Q: The target is an NTF2 domain-containing protein from Physalacriaceae, possibly just one domain of it: MSAPSPVSESQYKDAEKWIEDFYHLMGTLDLPKFTSTYLKEDVLFHFTNLPPMKGRESLFSVFGLLGGVCTSITHKVTDLKVLSDRIMAASTVDYIFINGEQCSMNAFAILHKTPEEEQASQYFIYGDFTPCYQILGNLKAAAEAEESEART

The starting binder is a nanobody: DVQLVESGGGLVQAGGSLRLSCAASGFTFRFDAMYWGRQAPGKGREWVSFIQIYRGQTAYASSVKGRFTISRDNAKNTLYLQMNNLKPEDTALYYCAKRIDLGGESILYSWGQGTQVTVSS

The two are predicted to dock like this:
């Protein structure tokens, strides 16, 4: 059994470049620029088990916290499937936080877009963000301890 | 416990300005992300502005871009919204909010009580 793609070889190569550019811009940590470049204004964002959220601002709600305290977020695409109406990408994602702590995770994304579109209408993310949130918790705990000590 | 207390609302003529404040406590302000939202009579809550506190990155709803400015003062744990060139359609109860950042949970927000802004024509 093969994994058929209804797209041409050139469309596949275009999608491969698109998803690489998508993740590269995401890695600059400029959420407004990233979202306006690659996502439609009324994008439907599906993050793990959360109910779907509409609009580019939904990514600010989910990723603004982590992105704001990282110095680096790097995706490496490990598998890619391209259909006439979507791109599906598996990746590993490496995070470096402002305190130097690091975590890595496996992620899977589905981007609803045709080969002719520059912006996706839906964005699905599957992955376990628990290790990243634990590091954020460490950052906050250290800051609170420092503040408490300063008041004594 | 997270506490968010808004102030600075009032009655103002169209074209006027107001500066809202949100006094924050009970969380690590400088590493958080914060929001202003508003609710006009008979409508649902509407996103207005966002700031990632540490990095200083901001974003705005299209209806307020160029007129409203979100900012913060880390020494005072205070969030601000400077509102210029106010219009009657900006009339609303304004809230500051932060996301509860417990991993794996649905998106939940801590909200303040709100401060009323009324813009007369």
């Amino acid at each position: 059994m093969s994994a058929p793609s209804p797209v041409s070889e050139s469309q596949y190569k275009d999608a491969e470049k698109w998803i690489e550019d998508f993740y590269h811009l995401m890695g600059t940590l400029d959420l407004p620029k990233f979202t306006s470049t690659y996502l439609k204004e009324d994008v439907l964002f599906h993050f793990t088990n959360l109910p779907p959220m509409k609009g580019r601002e939904s990514l600010f709600s989910v990723f603004g916290l982590l992105g704001g305290v990282c110095t680096s977020i790097t995706h490496k695409v490990t598998d890619l499937k391209v259909l006439s109406d979507r791109i599906m990408a598996a990746s590993t994602v490496d995070y470096i936080f402002i305190n130097g702590e690091q975590c890595s995770m496996n992620a899977f994304a589905i981007l609803h877009k045709t080969p002719e579109e520059e912006q996706a209408s839906q964005y699905f993310i599957y992955g376990d963000f628990t290790p990243c949130y634990q590091i954020l918790g460490n950052l906050k705990a250290a800051a609170e301890a420092e503040e408490s000590e300063a008041r004594t | 416990d997270v506490q968010l207390v808004e102030s600075g609302g009032g009655l103002v003529q169209a074209g006027g300005s107001l500066r809202l404040s949100c006094a924050a406590s009970g969380f690590t302000f400088r590493f958080d992300a914060m929001y202003w939202g508003r609710q006009a009579p008979g409508k649902g809550r509407e996103w207005v502005s966002f700031i990632q506190i540490y990095r200083g990155q901001t974003a705005y709803a299209s209806s307020v871009k160029g007129r409203f400015t979100i900012s913060r003062d880390n020494a005072k744990n205070t969030l601000y919204l400077q509102m210029n060139n106010l219009k009657p359609e900006d009339t609303a109860l304004y809230y500051c909010a932060k996301r509860i950042d417990l991993g794996g949970e649905s998106i939940l927000y801590s909200w303040g009580q709100g401060t009323q802004v009324t813009v007369s024509s």

With each chain numbered sequentially, where do they meet?

A: On a mostly helical site. The binder's CDR1 reaches target I98 and K140, CDR2 lies against target L29 to P32, F60 and G68, and CDR3 meets target L50, M53 and S61. All structures and binding outcomes here are computed predictions, not measurements.

Q: Does F50T/Q52H favour binding or disfavour it?

A: It strongly disfavours predicted binding. In the starting CDR2, F50 rests on target F60 and Q52 on target G68. The variant has no reliable pose. Losing the aromatic pairing may hurt, but the substitutions can't be judged separately.

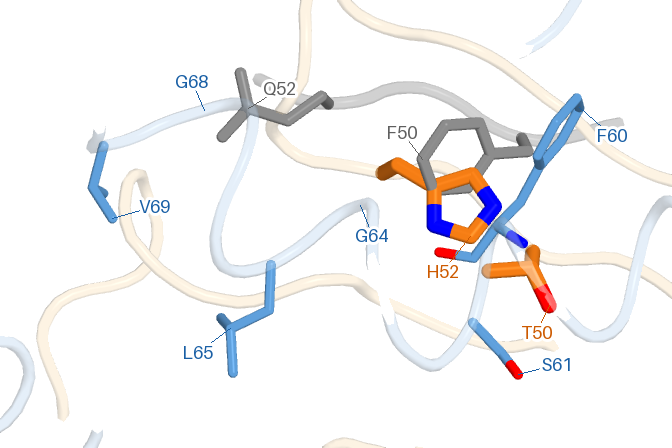
F50T/Q52H near target F60 and G68, with old side chains gray, new ones orange and target residues blue. Throughout, dashed lines are the polar contacts of just the one model drawn; only those that persist from model to model count as bonds in the text.

Q: Is Q52D/Y54R a neutral change as far as binding goes?

A: No, it's predicted to be very detrimental. In CDR2, D52 only grazes target G64 and G68. R54 keeps tyrosine's contact with target I98 and adds a hydrogen bond to the target's C70 backbone, but binder R55 loses its bond to target G67.

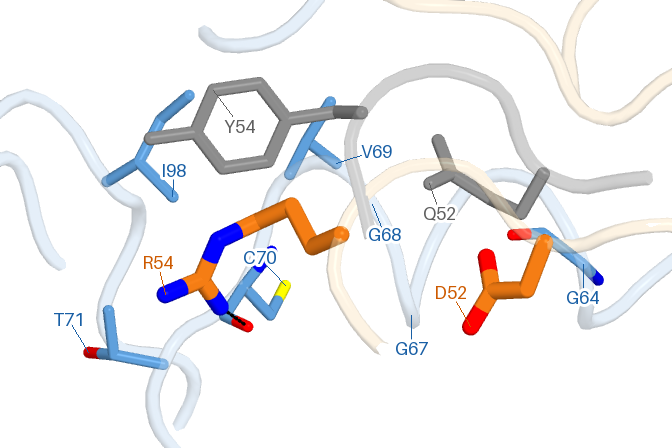
Q52D/Y54R beside target G68, C70 and I98.

Q: Any binding benefit from Q52D/Q57N?

A: None. It's a large predicted liability. Binder Q57 originally hydrogen-bonds to the backbone of target L29 and L31. Both substitutions shorten CDR2 side chains and one adds a charge, but the variant can't be placed with confidence.

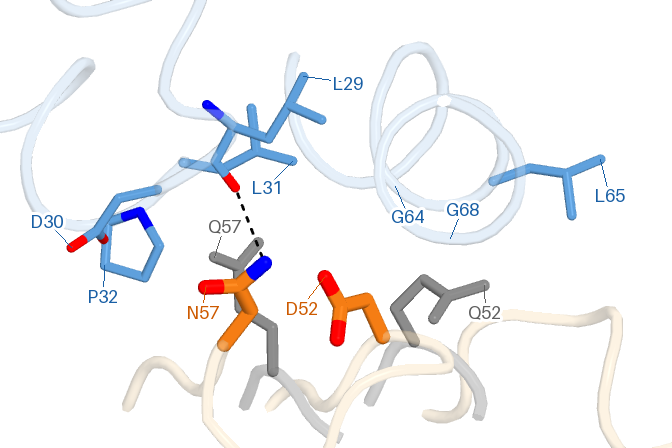
Q52D/Q57N with target L29, L31 and G68.

Q: Gain, loss or no change from F31V/D101E?

A: No real change is predicted. In CDR1, the smaller V31 gives up target V69 and I98 but touches target K140. In CDR3, E101 loses aspartate's salt bridge to that lysine, suggesting the bridge is dispensable here.

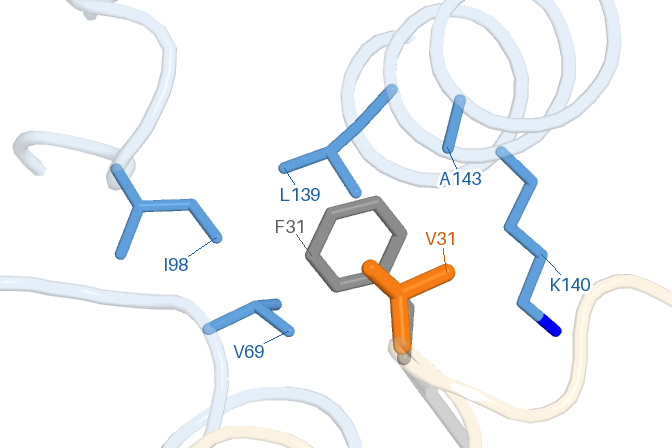
F31V among target V69, I98 and K140.

Q: Does D32S/I107W favour binding or disfavour it?

A: Disfavours it heavily, in the model. Serine can't keep the salt bridge from CDR1's D32 to target K140, and tryptophan may be too bulky where CDR3's I107 meets target L50 and M53. Without a dependable pose, both explanations are guesses.

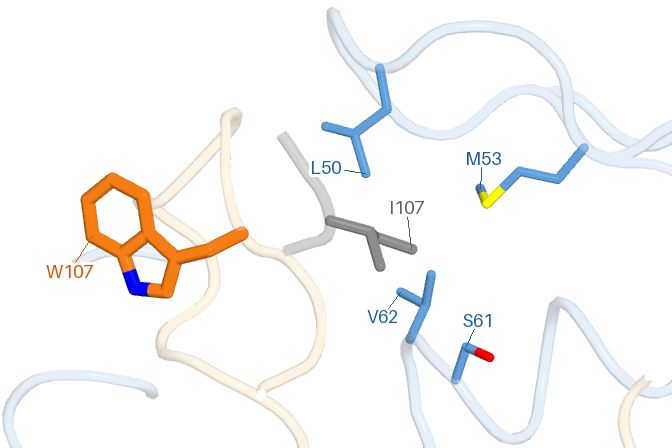
I107W near target L50 and M53, with the variant laid onto the earlier design's pose.

Q: Is Q52D/R55S neutral for binding?

A: No, a large loss is expected. CDR2's R55 lies against target L29 and hydrogen-bonds to the backbone of target G67 and C70. Serine makes no lasting contact, probably for lack of reach, while D52 rests on target G64.

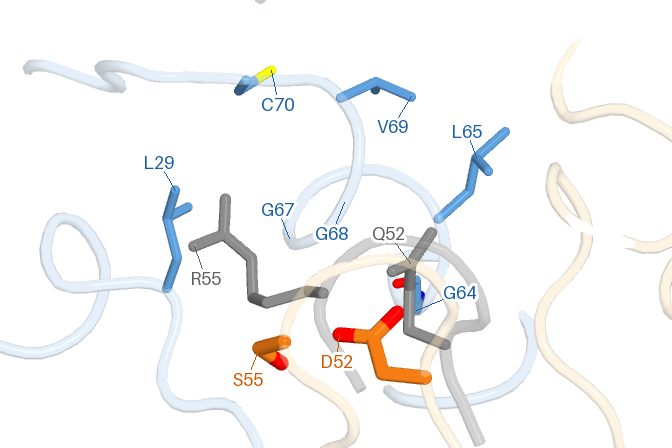
Q52D/R55S beside target L29, G64, G67 and C70.

Q: Any binding benefit from F31Y/R99Y?

A: No predicted benefit, no harm. Binder Y31 keeps phenylalanine's contacts and adds target K140. In CDR3, Y99 trades arginine's hydrogen bonds to target S61 and Y133 for packing against that serine. The effects could be small or could cancel.

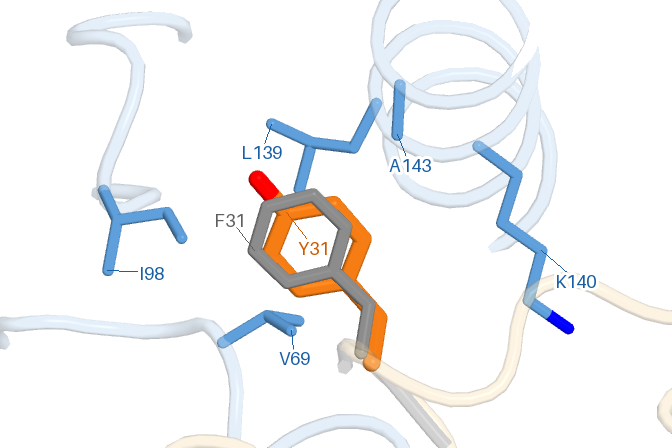
F31Y among target I98, L139 and K140.

Q: Gain, loss or no change from R30N/S106V?

A: A large predicted loss. CDR1's R30 forms salt bridges with target E146 and E147, whereas CDR3's S106 just brushes target L50. Removing the charge is a plausible cause, though the variant's placement is uncertain.

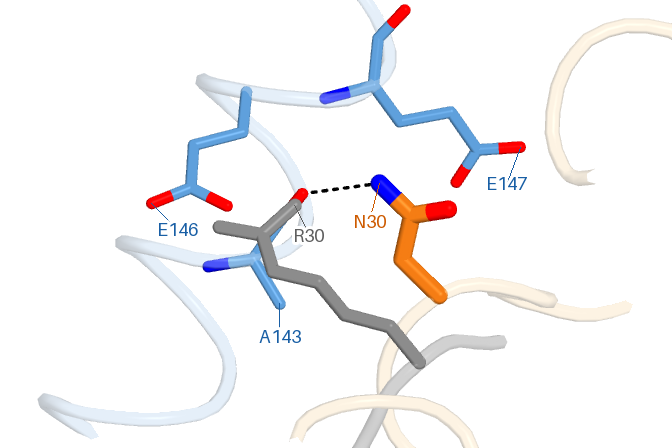
R30N near target E146 and E147.

Q: Does D32M/F50V favour binding or disfavour it?

A: The prediction strongly disfavours it. The binder gives up both the acid facing target K140 and the ring against target F60, and no convincing pose emerges. The starting sequence remains the working design.

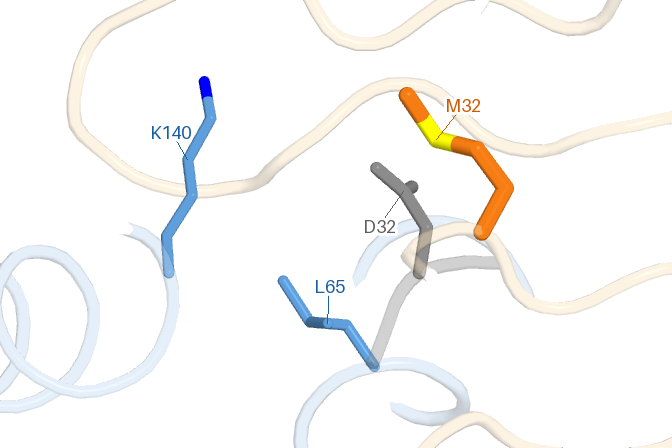
D32M beside target L65 and K140.

Q: Is Q57N/L108V a neutral change?

A: No, it's predicted to be beneficial, and it becomes the working design. N57 stays against target D30 and P32 but drops glutamine's backbone hydrogen bonds. CDR3 position 108 has no steady contact before or after, though binder L102 now reaches target L136. These contacts don't clearly explain the gain.

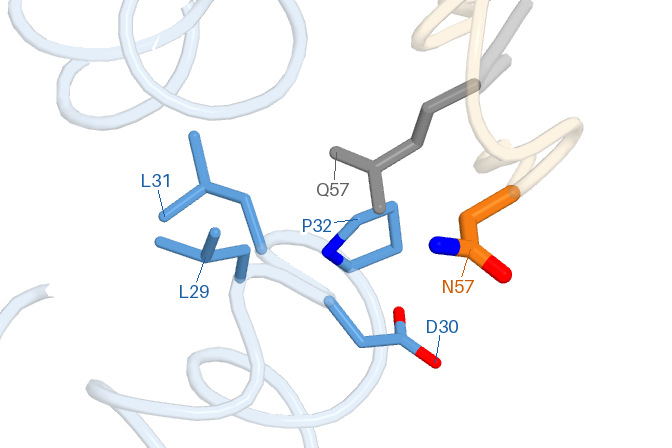
Q57N along target L29 to P32.

Q: Any binding benefit from R55M/A59V?

A: None. It's a serious liability in the model. In CDR2, M55 touches target G68 where arginine touched target L29, and V59 keeps alanine's contacts with target P32 and F60. Binder L102 leaves target L136. Lost polarity at 55 or added bulk at 59 could be responsible.

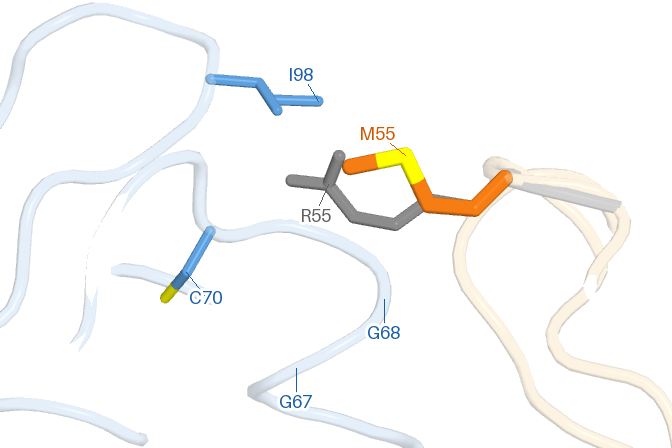
R55M near target G67, G68 and C70, with the old binder laid onto the new pose.

Q: Gain, loss or no change from Y35W?

A: A predicted gain, carried forward. CDR1's Y35 touches target F60 and hydrogen-bonds to the backbone of target F60 and S61. Tryptophan lies across target E57, F60 and S61, so its broader ring apparently more than repays the lost bonds.

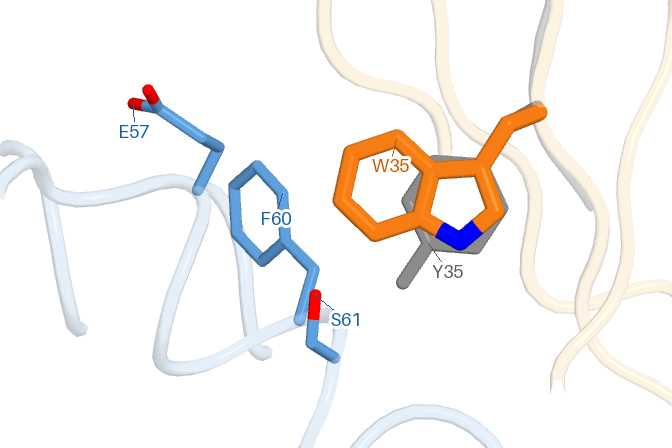
Y35W against target E57, F60 and S61.

Q: Does Y54R/T58A favour binding or disfavour it?

A: It favours predicted binding, and both substitutions join the working design. R54 exchanges packing on target I98 for hydrogen bonds to the backbone of target G68 and C70, a job suited to arginine's long reach. Binder Q52 gains a bond to target L29, while position 58 still skims target P32. The earlier loss with Y54R may therefore reflect its partner, Q52D.

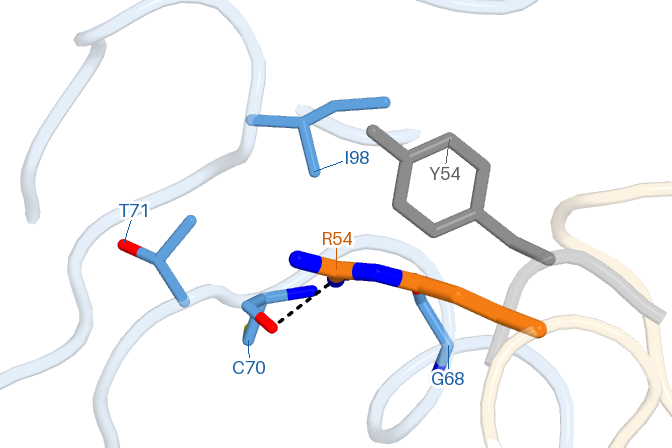
Y54R beside target G68, C70 and I98.

Q: Is Q52D/R99N neutral as far as binding goes?

A: No, it's computed to be highly detrimental. In the working design, Q52 bonds to the backbone of target L29 and L31, and R99 to that of target S61 and V62. The shorter replacements keep only the bond to S61, and the pose shifts.

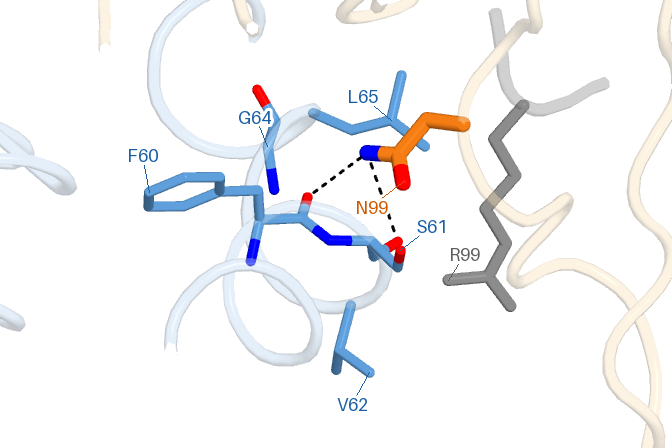
R99N near target S61 and V62.

Q: Any binding benefit from F31I/L102M?

A: Neither benefit nor harm is predicted, so the working design stays. I31 only brushes target I98 and its surroundings, while CDR3's M102 covers target L136 and K140 as leucine does. Binder Q52 loses its backbone bonds, so those alone may not be decisive.

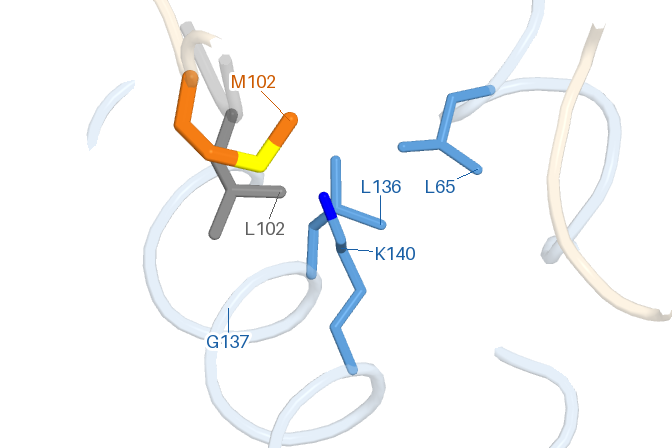
L102M against target L136 and K140.

Q: Gain, loss or no change from A59V/R99H?

A: A large modelled loss. V59 still meets target P32 and F60, while H99 rests on target S61 and L65 without arginine's hydrogen bonds. Binder F50 and Q52 lose contacts too, possibly because valine displaces CDR2.

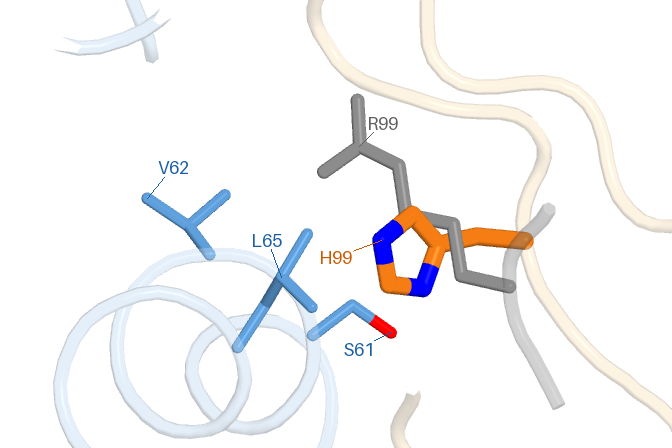
R99H beside target S61, V62 and L65.

Q: Does R55Y/R99H favour binding or disfavour it?

A: Disfavours it, by prediction. Y55 keeps arginine's contacts with target L29 and C70 but not its bond to target G67, and H99 hardly reaches target S61. Weaker backbone bonding at either position could explain it.

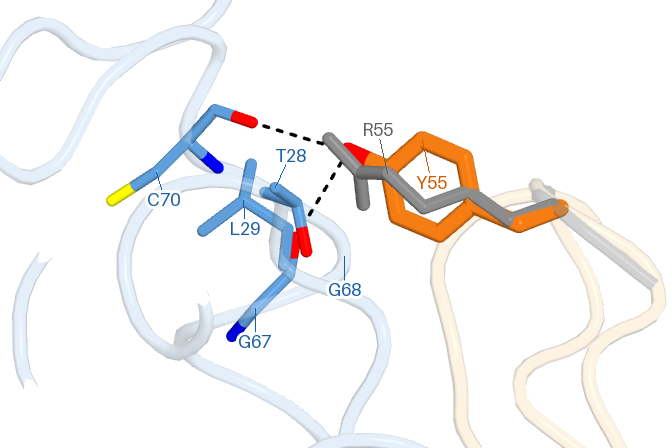
R55Y near target L29, G67 and C70.

Q: Is A59Y a neutral change?

A: No, it's expected to be detrimental. Tyrosine meets target P32 and F60 as alanine does, but binder F50 loses target P32, and framework W47 loses target F60 and its hydrogen bond to target E57. The ring seems to crowd its neighbours.

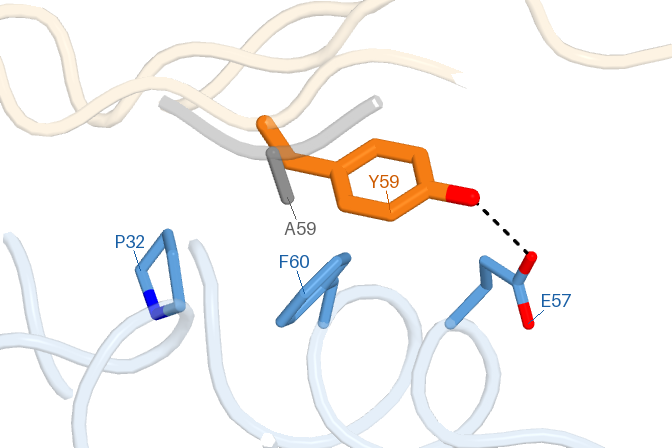
A59Y among target P32, E57 and F60.

Q: Which design comes out best overall?

A: The one carrying Y35W/Y54R/Q57N/T58A/L108V, with a confidently modelled interface and far better predicted binding than the start: DVQLVESGGGLVQAGGSLRLSCAASGFTFRFDAMWWGRQAPGKGREWVSFIQIRRGNAAYASSVKGRFTISRDNAKNTLYLQMNNLKPEDTALYYCAKRIDLGGESIVYSWGQGTQVTVSS

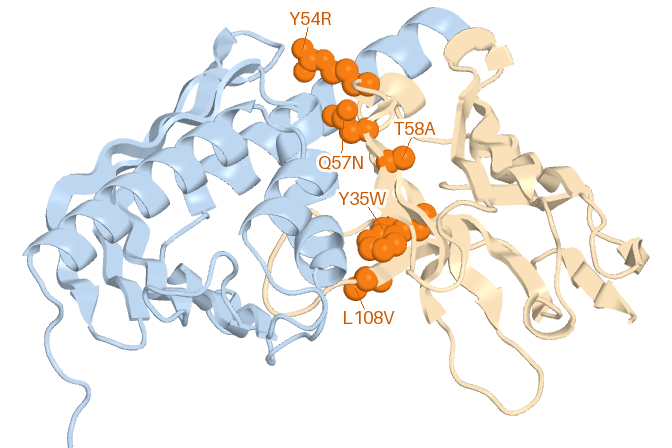
The final complex, with the target pale blue, the binder pale orange and side chains that differ from the start as orange spheres.

Q: What does this target want from a binder?

A: The predictions favour aromatic packing around target F60, from binder W35, W47 and F50, with a small alanine at 59. Single substitutions support the choices at 35 and 59 directly. They also favour long hydrogen-bond donors facing the target's backbone, namely binder Q52, R54, R55 and R99, though that evidence comes from paired substitutions, and tyrosine at 99 is tolerated alongside F31Y. Binder positions 31 and 102 appear to accept other hydrophobic side chains.

The predictions argue against extra bulk at binder position 59. With less certainty about individual blame, they also disfavour aspartate or histidine at 52, small residues at 50, asparagine or histidine at 99, and removing the charges of binder R30, D32 or R55.